Stepwise edits to a minibinder against a pentapeptide repeat-containing protein

Target, a pentapeptide repeat-containing protein: MARQSRPAPSSRDQSAPRLDPLRLDGLDTGFAGDIEPGGRTEGLTFEGTDLAGLALEGTTFAECSFRDVAAHDADLRSASFLDCRLERLGAPRLAAPRSRWRGVEVEASRIGSAELYDGEFRGVVLRGCKLGYVNLRGASLQDVLFADCAIDELDLGGATATRVAFEDTTVESLDVTHASLTDVDVRGARLHRVAGVDGLRGAILSSRQAVELAELMAAQLGIDVRD

Starting binder: MTVRGTLRFELDGEIEEATLEQVDLVLVADWELSAEEADEEYLEELEAVAEELRGKEREGVDDEGRVYLARPFAFVFPGSLYLNFRLRKIR

Backbone model:
């Protein structure tokens, strides 16, 4: 018997991230020396490239693929990644504050600390990633999916997020203090701690999650829960 | 990112020094144990150490005597064990 086909997506599910497939065709082989710091680099595949410590502030990567790339302490302040694929990226620290990510897929990557505060994210998928501390404070997220990820801390403090979803993803600690959320669907996330529960306004929970968080929400309202 | 000095903390009975940094409104500290050998057996040992440390808060003290609770995020990369600490001042 063939596998049961998935139900067609509901045409009325306006809460789901709107993601366009990434198509990267005809890329030439790139080397670190091909990168124009502060300029625009496009149409290249970087394989096994060591970007660690490079000064790449303000650099734009367009239609690029990165495979087995090391980016520890590369200076990516205000960098832009437009229509890029990053596969097996290794970065104990990814230093990309105020960076811009549009049409990006990050797959099978390990990042210890992702410094992404004040960044902009549109149409971004992270799949199969192991992430330590993800600093998205003050960031703007639109149409973002975390799939098959393990995240130790996701910090959305002061962030604005619209249509963000999780699939088969663990988030040990979620901070939504002062966040502004619209259609942030956490039903596919396993959450263990949540800080700033008032910031969950605009999130989508399952009934099971609502029960699991009930005592935390009651405590924030000053309700004393006893047996 | 702005380097702010050194965070001293205890690991396995030894005093270690992490680089204390200000990242926007958040204080963090970074510490790395580098190894010149990266054979498979050593990497397995580092993964076990990383798992033992993950999430287990400890006290750290900066150059001016300020005390923090430091929560580690531990990761193994080829040839190193990396600890990033999220800091919260307590004294």
């Amino acid at each position: 018997m063939a596998r049961q086909s998935r139900p067609a997506p509901s045409s009325r599910d306006q809460s789901a991230p709107r993601l366009d497939p990434l198509r990267l065709d005809g890329l030439d082989t790139g080397f670190a020396g091909d990168i124009e710091p502060g300029g625009r680099t496009e149409g290249l595949t970087f394989e096994g490239t060591d970007l660690a410590g490079l000064a790449l502030e303000g650099t734009t990567f367009a239609e690029c693929s990165f495979r087995d790339v090391a980016a520890h302490d590369a200076d990516l302040r205000s960098a832009s990644f437009l229509d890029c694929r990053l596969e097996r990226l290794g970065a104990p620290r990814l230093a990309a504050p105020r960076s811009r990510w549009r049409g990006v897929e990050v797959e099978a990557s390990r990042i210890g600390s992702a410094e992404l505060y004040d960044g902009e994210f549109r149409g971004v998928v992270l799949r199969g990633c192991k992430l330590g501390y993800v600093n998205l404070r003050g960031a703007s997220l639109q149409d973002v999916l975390f799939a098959d990820c393990a995240i130790d801390e996701l910090d959305l403090g002061g962030a604005t997020a619209t249509r963000v979803a999780f699939e088969d993803t663990t988030v040990e600690s979620l901070d939504v203090t002062h966040a502004s959320l619209t259609d942030v669907d956490v039903r596919g996330a396993r959450l263990h701690r949540v800080a700033g529960v008032d910031g969950l306004r605009g999130a989508i929970l399952s009934s099971r999650q609502a029960v699991e968080l009930a005592e935390l929400m009651a405590a924030q309202l000053g309700i004393d829960v006893r047996d | 990112m702005t380097v702010r000095g050194t965070l001293r903390f205890e690991l396995d009975g030894e005093i270690e020094e992490a680089t204390l940094e200000q990242v926007d409104l958040v204080l963090v500290a970074d510490w790395e144990l580098s190894a010149e050998e990266a054979d498979e057996e050593y990497l397995e040992e580092l993964e076990a150490v990383a798992e033992e440390l993950r999430g287990k808060e400890r006290e750290g003290v900066d150059d001016e005597g300020r005390v923090y609770l430091a929560r580690p995020f531990a990761f193994v990369f080829p040839g190193s064990l990396y600890l990033n600490f999220r800091l919260r001042k307590i004294r």

None of these binders has been made or assayed, and all structures and effects on binding are computed predictions.

1. V26T, in the binder's third strand, leaves the ranking essentially unchanged, so the starting design remains the parent. Threonine keeps valine's branched shape and adds polarity, but neither design can be placed reliably on the target, leaving no contacts to compare.

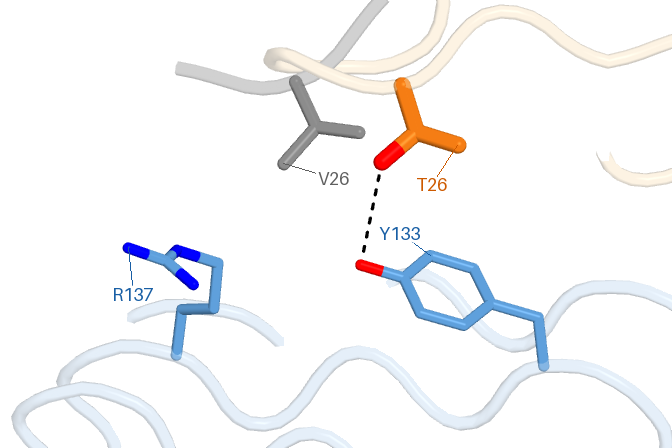
V26T near target Y133 and R137, with the old side chain in gray, the new one in orange and target residues in blue. These views use one predicted model apiece and draw its polar contacts as dashes; the text follows the consensus of the predictions, so the two can differ.

2. With R86T in strand 6, the binder ranks worse. A long, positive side chain becomes short and neutral. The binding mode is still uncertain, so contacts cannot explain the decline.

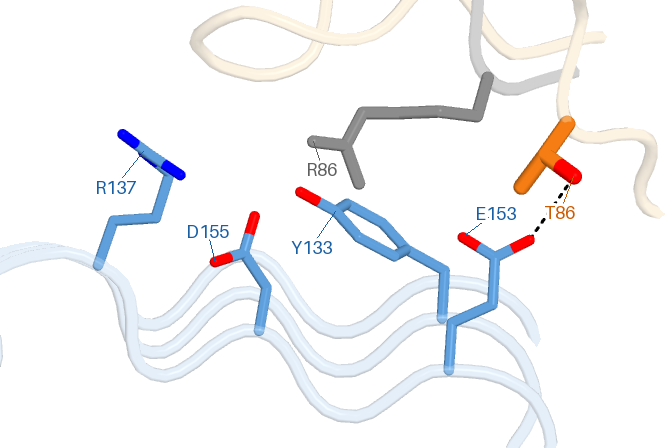
R86T with target Y133, R137, E153 and D155.

3. E21Y, in strand 2, greatly improves the modelled interface and is carried forward. The binder now adopts a defined pose, in which Y21 lies against target R93 and hydrogen-bonds to it. Tyrosine probably suits this site because it offers the arginine both a flat ring and a polar partner.

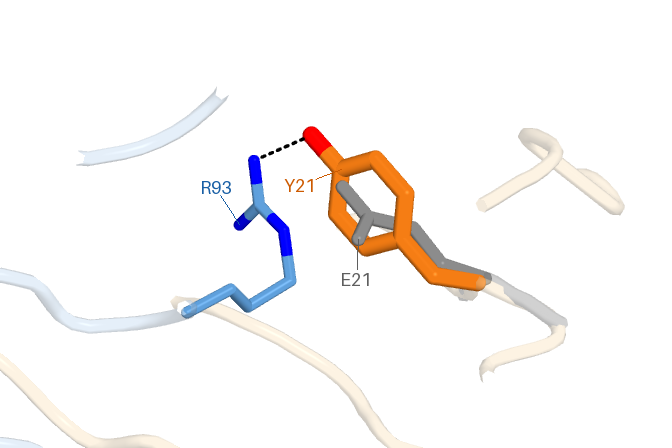
E21Y beside target R93, with the two binders superimposed.

4. Y82E and N84A together, both in strand 6, send computed binding sharply down. In the parent, Y82 rests on target P92, while N84 touches target G112 and hydrogen-bonds to S113 and the P92 backbone. The variant has no dependable pose. Losing the ring, the amide or both could be responsible.

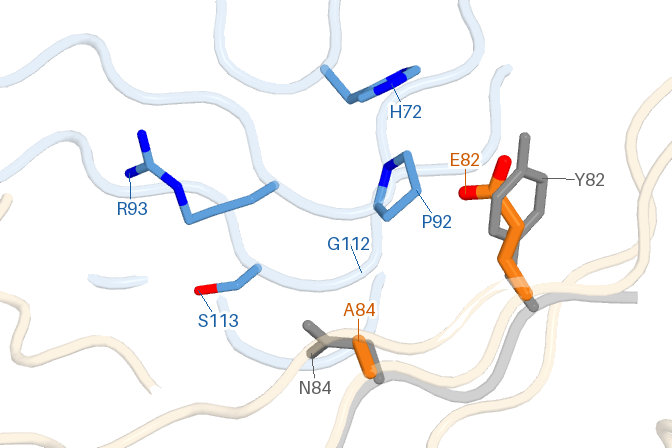
Y82E and N84A with target H72, P92, R93, G112 and S113.

5. The predicted effect of F77Q, in strand 5, is negative. F77 covers target D68, V69, A70 and G90, whereas glutamine finds no lasting partner, suggesting that this surface prefers a nonpolar ring. The salt bridge from binder E51 to target K130 also disappears.

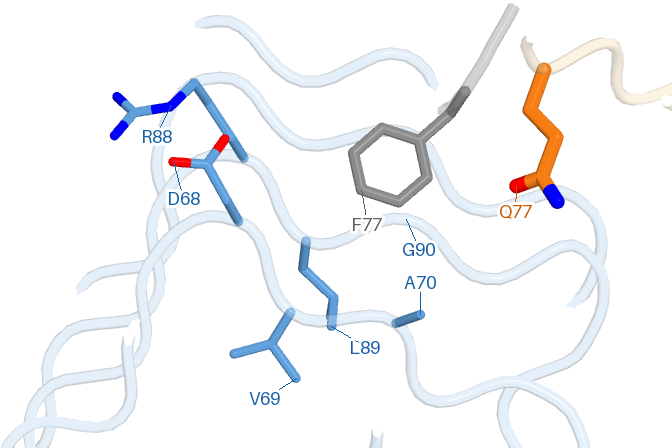
F77Q with target D68, V69, A70 and G90.

6. Combining D24N in a loop, V28Q in strand 3 and F75M in strand 5 gives a design that ranks better and becomes the parent. The pose shifts. Where F75 met target A91, P92 and R110, M75 lies across R110, I111, G112, K130 and L131. V28 only grazed the target, but Q28 reaches its Y133, and N24 stays against target Y117 while giving up a hydrogen bond to N135. Binder F73 gains target Y133 and D152, although Y21 loses its hydrogen bond to target R93. Flexible methionine may help the binder settle, but no edit can be credited alone.

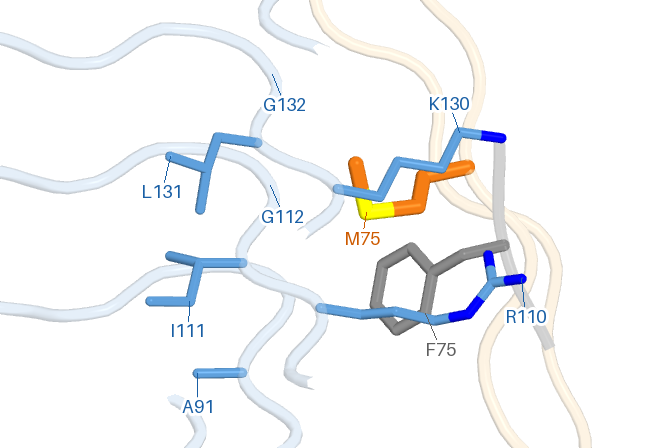
F75M among target R110, I111, G112, K130 and L131.

7. A variant carrying V23A in strand 2, with Y68W and F77Q in strand 5, underperforms badly in silico. In the shifted pose F77 spans target G90, A91, P92 and R110, of which glutamine keeps only P92. A23 retains target E115 but not Y117, and binder position 68 makes no stable contact in either form. The missing F77 ring is a plausible cause, though this step does not isolate it.

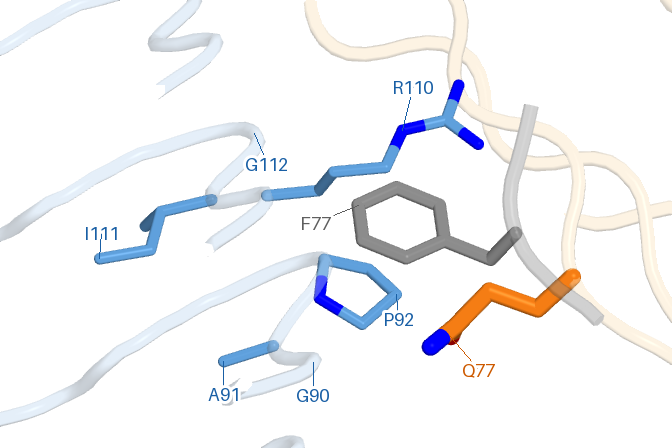
F77Q with target G90, A91, P92 and R110.

8. With V23K, the modelled interface deteriorates. Lysine preserves valine's packing against target E115 and Y117 and adds a salt bridge to E115, but binder Y82 and N84 both lose their hydrogen bonds to target S113. The new charge pair apparently fails to repay that disturbance.

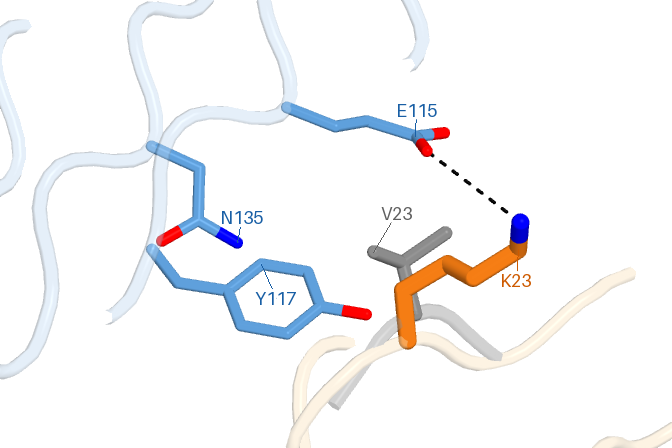
V23K beside target E115, Y117 and N135.

9. L20Q, in strand 2, ranks far worse. L20 has no persistent contact with the target, yet the variant can no longer be positioned with confidence. The leucine may support the binder's own fold, although the interface contacts cannot establish this.

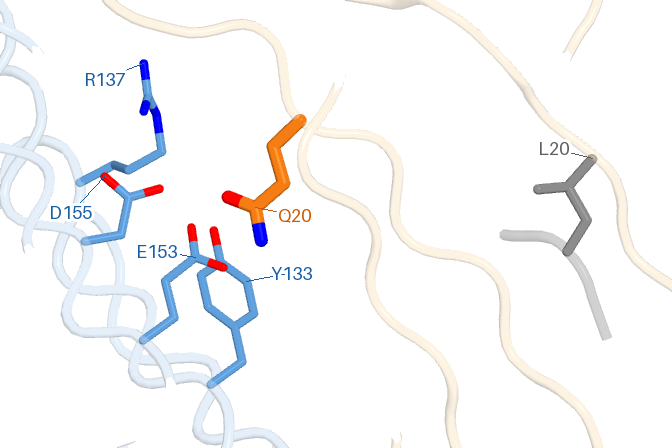
L20Q in superimposed binders, with target Y133, R137, E153 and D155.

10. Q28F, V76Q and N84T, in strands 3, 5 and 6, have a strongly negative predicted effect. In the parent, Q28 leans on target Y133, the V76 backbone hydrogen-bonds to target R110, and N84 hydrogen-bonds to target S113. The variant lacks a reliable pose, so the damage cannot be traced to a particular edit.

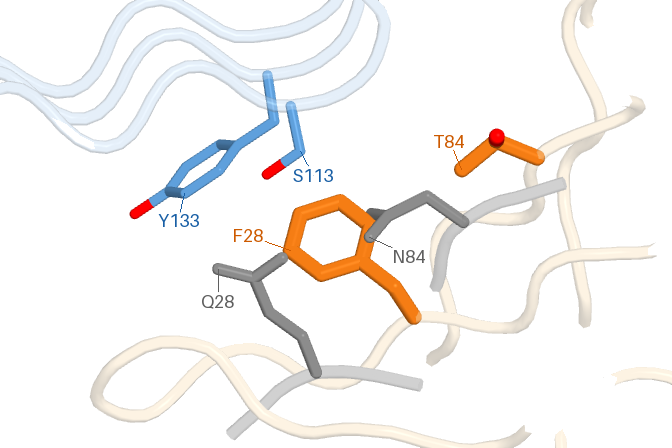
Q28F and N84T with target S113 and Y133.

11. After M75W, computed binding goes down steeply. Tryptophan keeps target G112, K130 and L131 and adds G132, but leaves R110 and I111. Binder Y82 also loses its contacts with target G112 and S113. The bulky, rigid indole probably fits less well than methionine, which can bend along the target's strands.

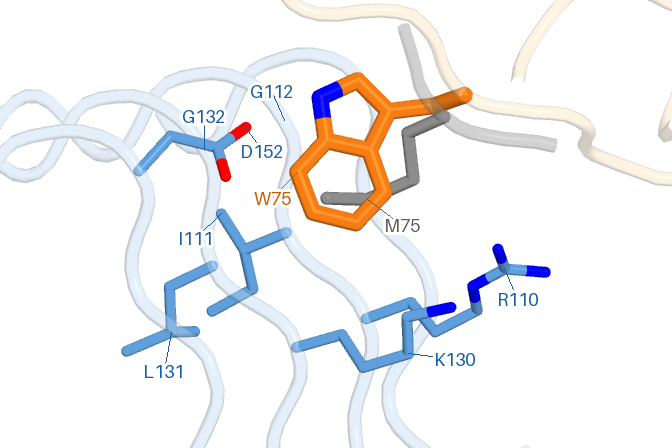
M75W among target R110, I111, G112, K130, L131 and G132.

12. T2E in strand 1, paired with V23A, outperforms the parent in silico, and both edits are kept. Binder position 2 has no regular target partner before or after, and A23 keeps target Y117 while releasing E115. Binder M1 now settles against target A95 and E115, and its backbone hydrogen-bonds to Y117. The smaller alanine may make room for the N terminus, but the two edits' contributions are not separated.

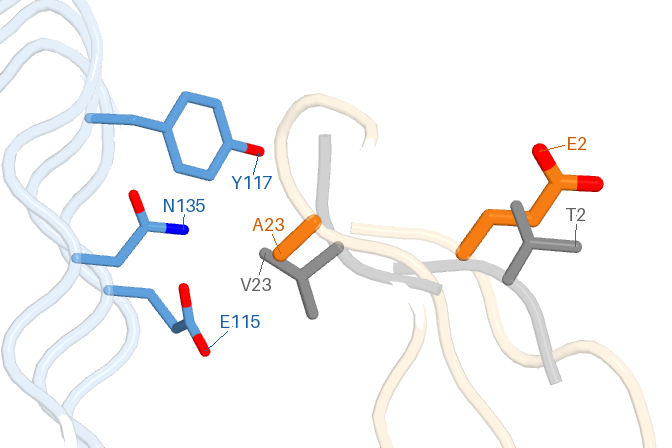
T2E and V23A with target E115, Y117 and N135.

13. E16R in strand 2, F77Q, and K89P in strand 6 together rank much worse. Binder positions 16 and 89 form no sustained target contacts in either design. The parent's F77 covers target G90, A91, P92, R110 and I111, whereas Q77 touches only P92. Binder M75 trades target G112 and K130 for A91 and P92, as though moving into the vacated space.

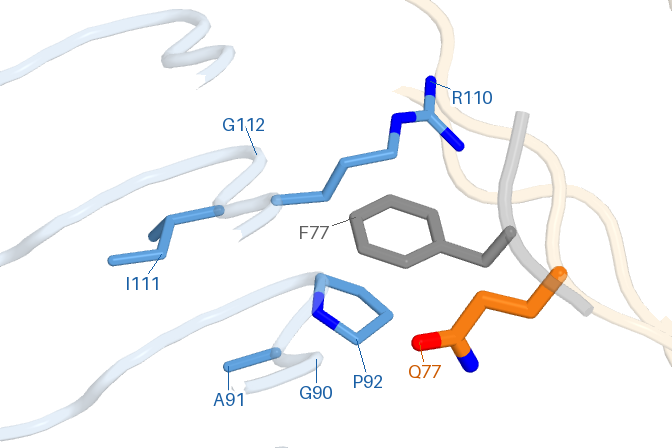
F77Q near target G90, A91, P92, R110 and I111.

14. When P72L in strand 5 accompanies F77Q and N84M, the modelled interface deteriorates severely. Q77 holds only target G90 and P92, and M84 exchanges asparagine's hydrogen bond to target S113 for packing against P92 and G112. Neither residue at binder position 72 engages the target consistently. Lost aromatic packing and lost hydrogen bonding may both contribute.

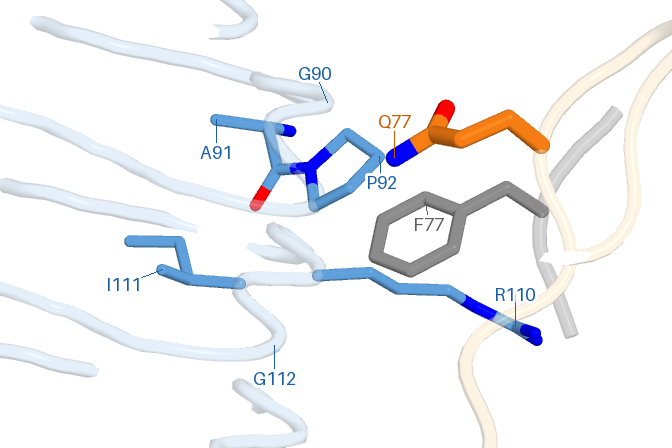
F77Q with the target segments G90 to P92 and R110 to G112.

15. The combination of A23P, E32R in strand 3, and F77L underperforms by a wide margin in silico. Leucine reaches target G90 and P92 but not A91, R110 or I111. P23 touches target E115 instead of Y117, and binder M1 loses target A95 and its backbone bond to Y117. E32 only brushed target H72 and P92, and R32 finds no firm partner. Hydrophobicity alone may be insufficient at position 77, though proline in a strand could also be harmful.

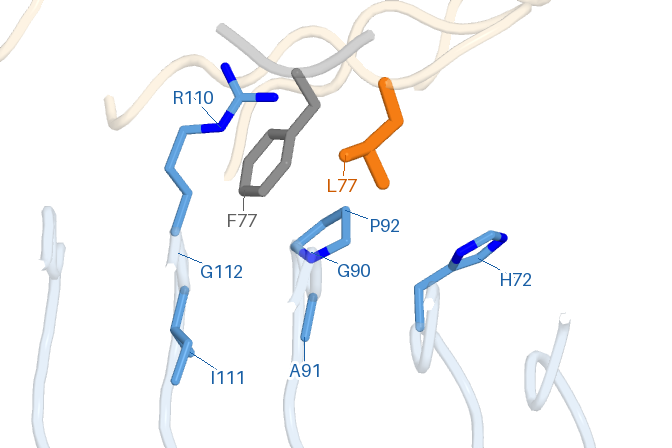
F77L with target G90, A91, P92, R110 and I111.

16. F77Q alone, now on the current parent, has a large negative predicted effect. The ring's broad footprint again shrinks to target P92, while binder M75 leaves target G112 and K130, and binder F73 leaves target Y133. This edit could therefore account for much of the decline in steps 7, 13 and 14, although that does not show its companions to be harmless.

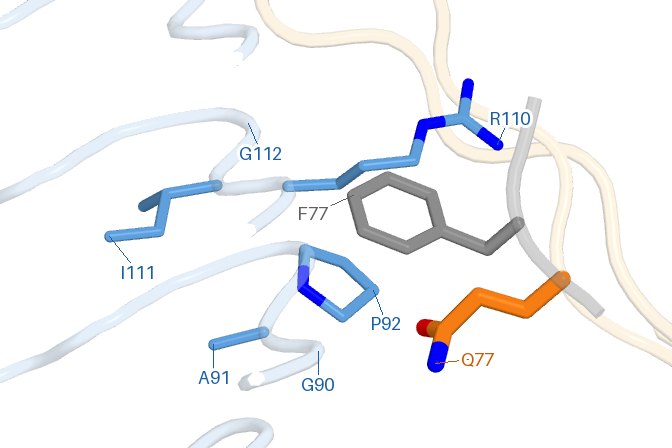
F77Q beside target G90, A91, P92, R110 and I111.

17. With R4E in strand 1, computed binding goes down. Neither side chain contacts the target steadily. Binder M1 loses target A95 and binder V26 gains target R137, but these indirect changes do not clearly explain the result.

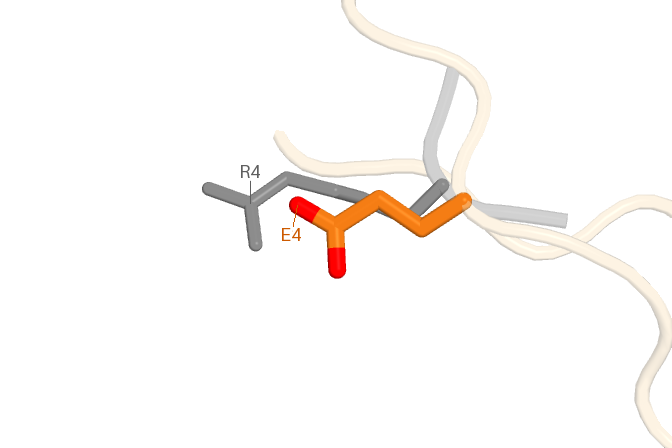
R4E, with no target residue near enough to be drawn.

The best design is that of step 12, which carries T2E, E21Y, V23A, D24N, V28Q and F75M. It ranks far better than the start and has a confidently predicted interface.

Final binder: MEVRGTLRFELDGEIEEATLYQANLVLQADWELSAEEADEEYLEELEAVAEELRGKEREGVDDEGRVYLARPFAMVFPGSLYLNFRLRKIR

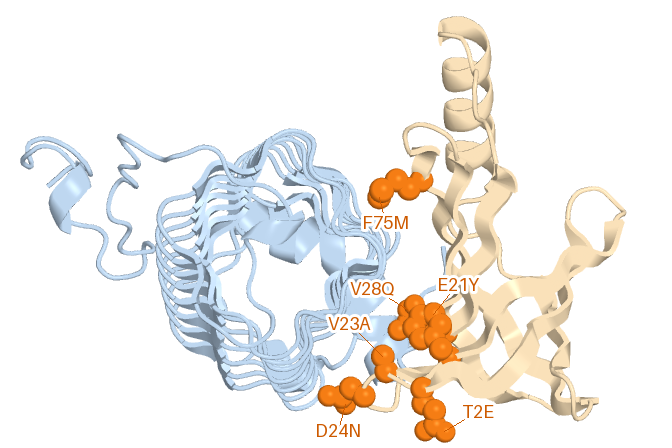
The final complex, with the target in pale blue, the binder in pale orange and side chains that differ from the start as orange spheres.

The predictions favor a nonpolar center on binder strand 5. Phenylalanine at 77 covers the target's G90 to P92 loop along with R110 and I111, flexible methionine at 75 extends from target R110 to L131, and F73 meets target G132 and Y133. Alongside them, binder Y82 and N84 supply hydrogen bonds to target S113, and the V76 backbone bonds to target R110.

Around this center, the models favor tyrosine at binder position 21 against target R93. With less certainty, since these edits came in groups, they favor glutamine at 28 against target E115 and Y133, and alanine at 23 and asparagine at 24, which join M1 at target Y117. Salt bridges link binder D30, E47, R54 and R71 to target R93, K130, E172 and E153, respectively, and binder R86 to target D152 and E153.

The predictions argue against glutamine at binder position 77, tryptophan at 75, lysine at 23 and removing the Y82 and N84 side chains together. They also favor keeping R86, as well as L20 and R4, which appear to matter even without a stable contact with the target.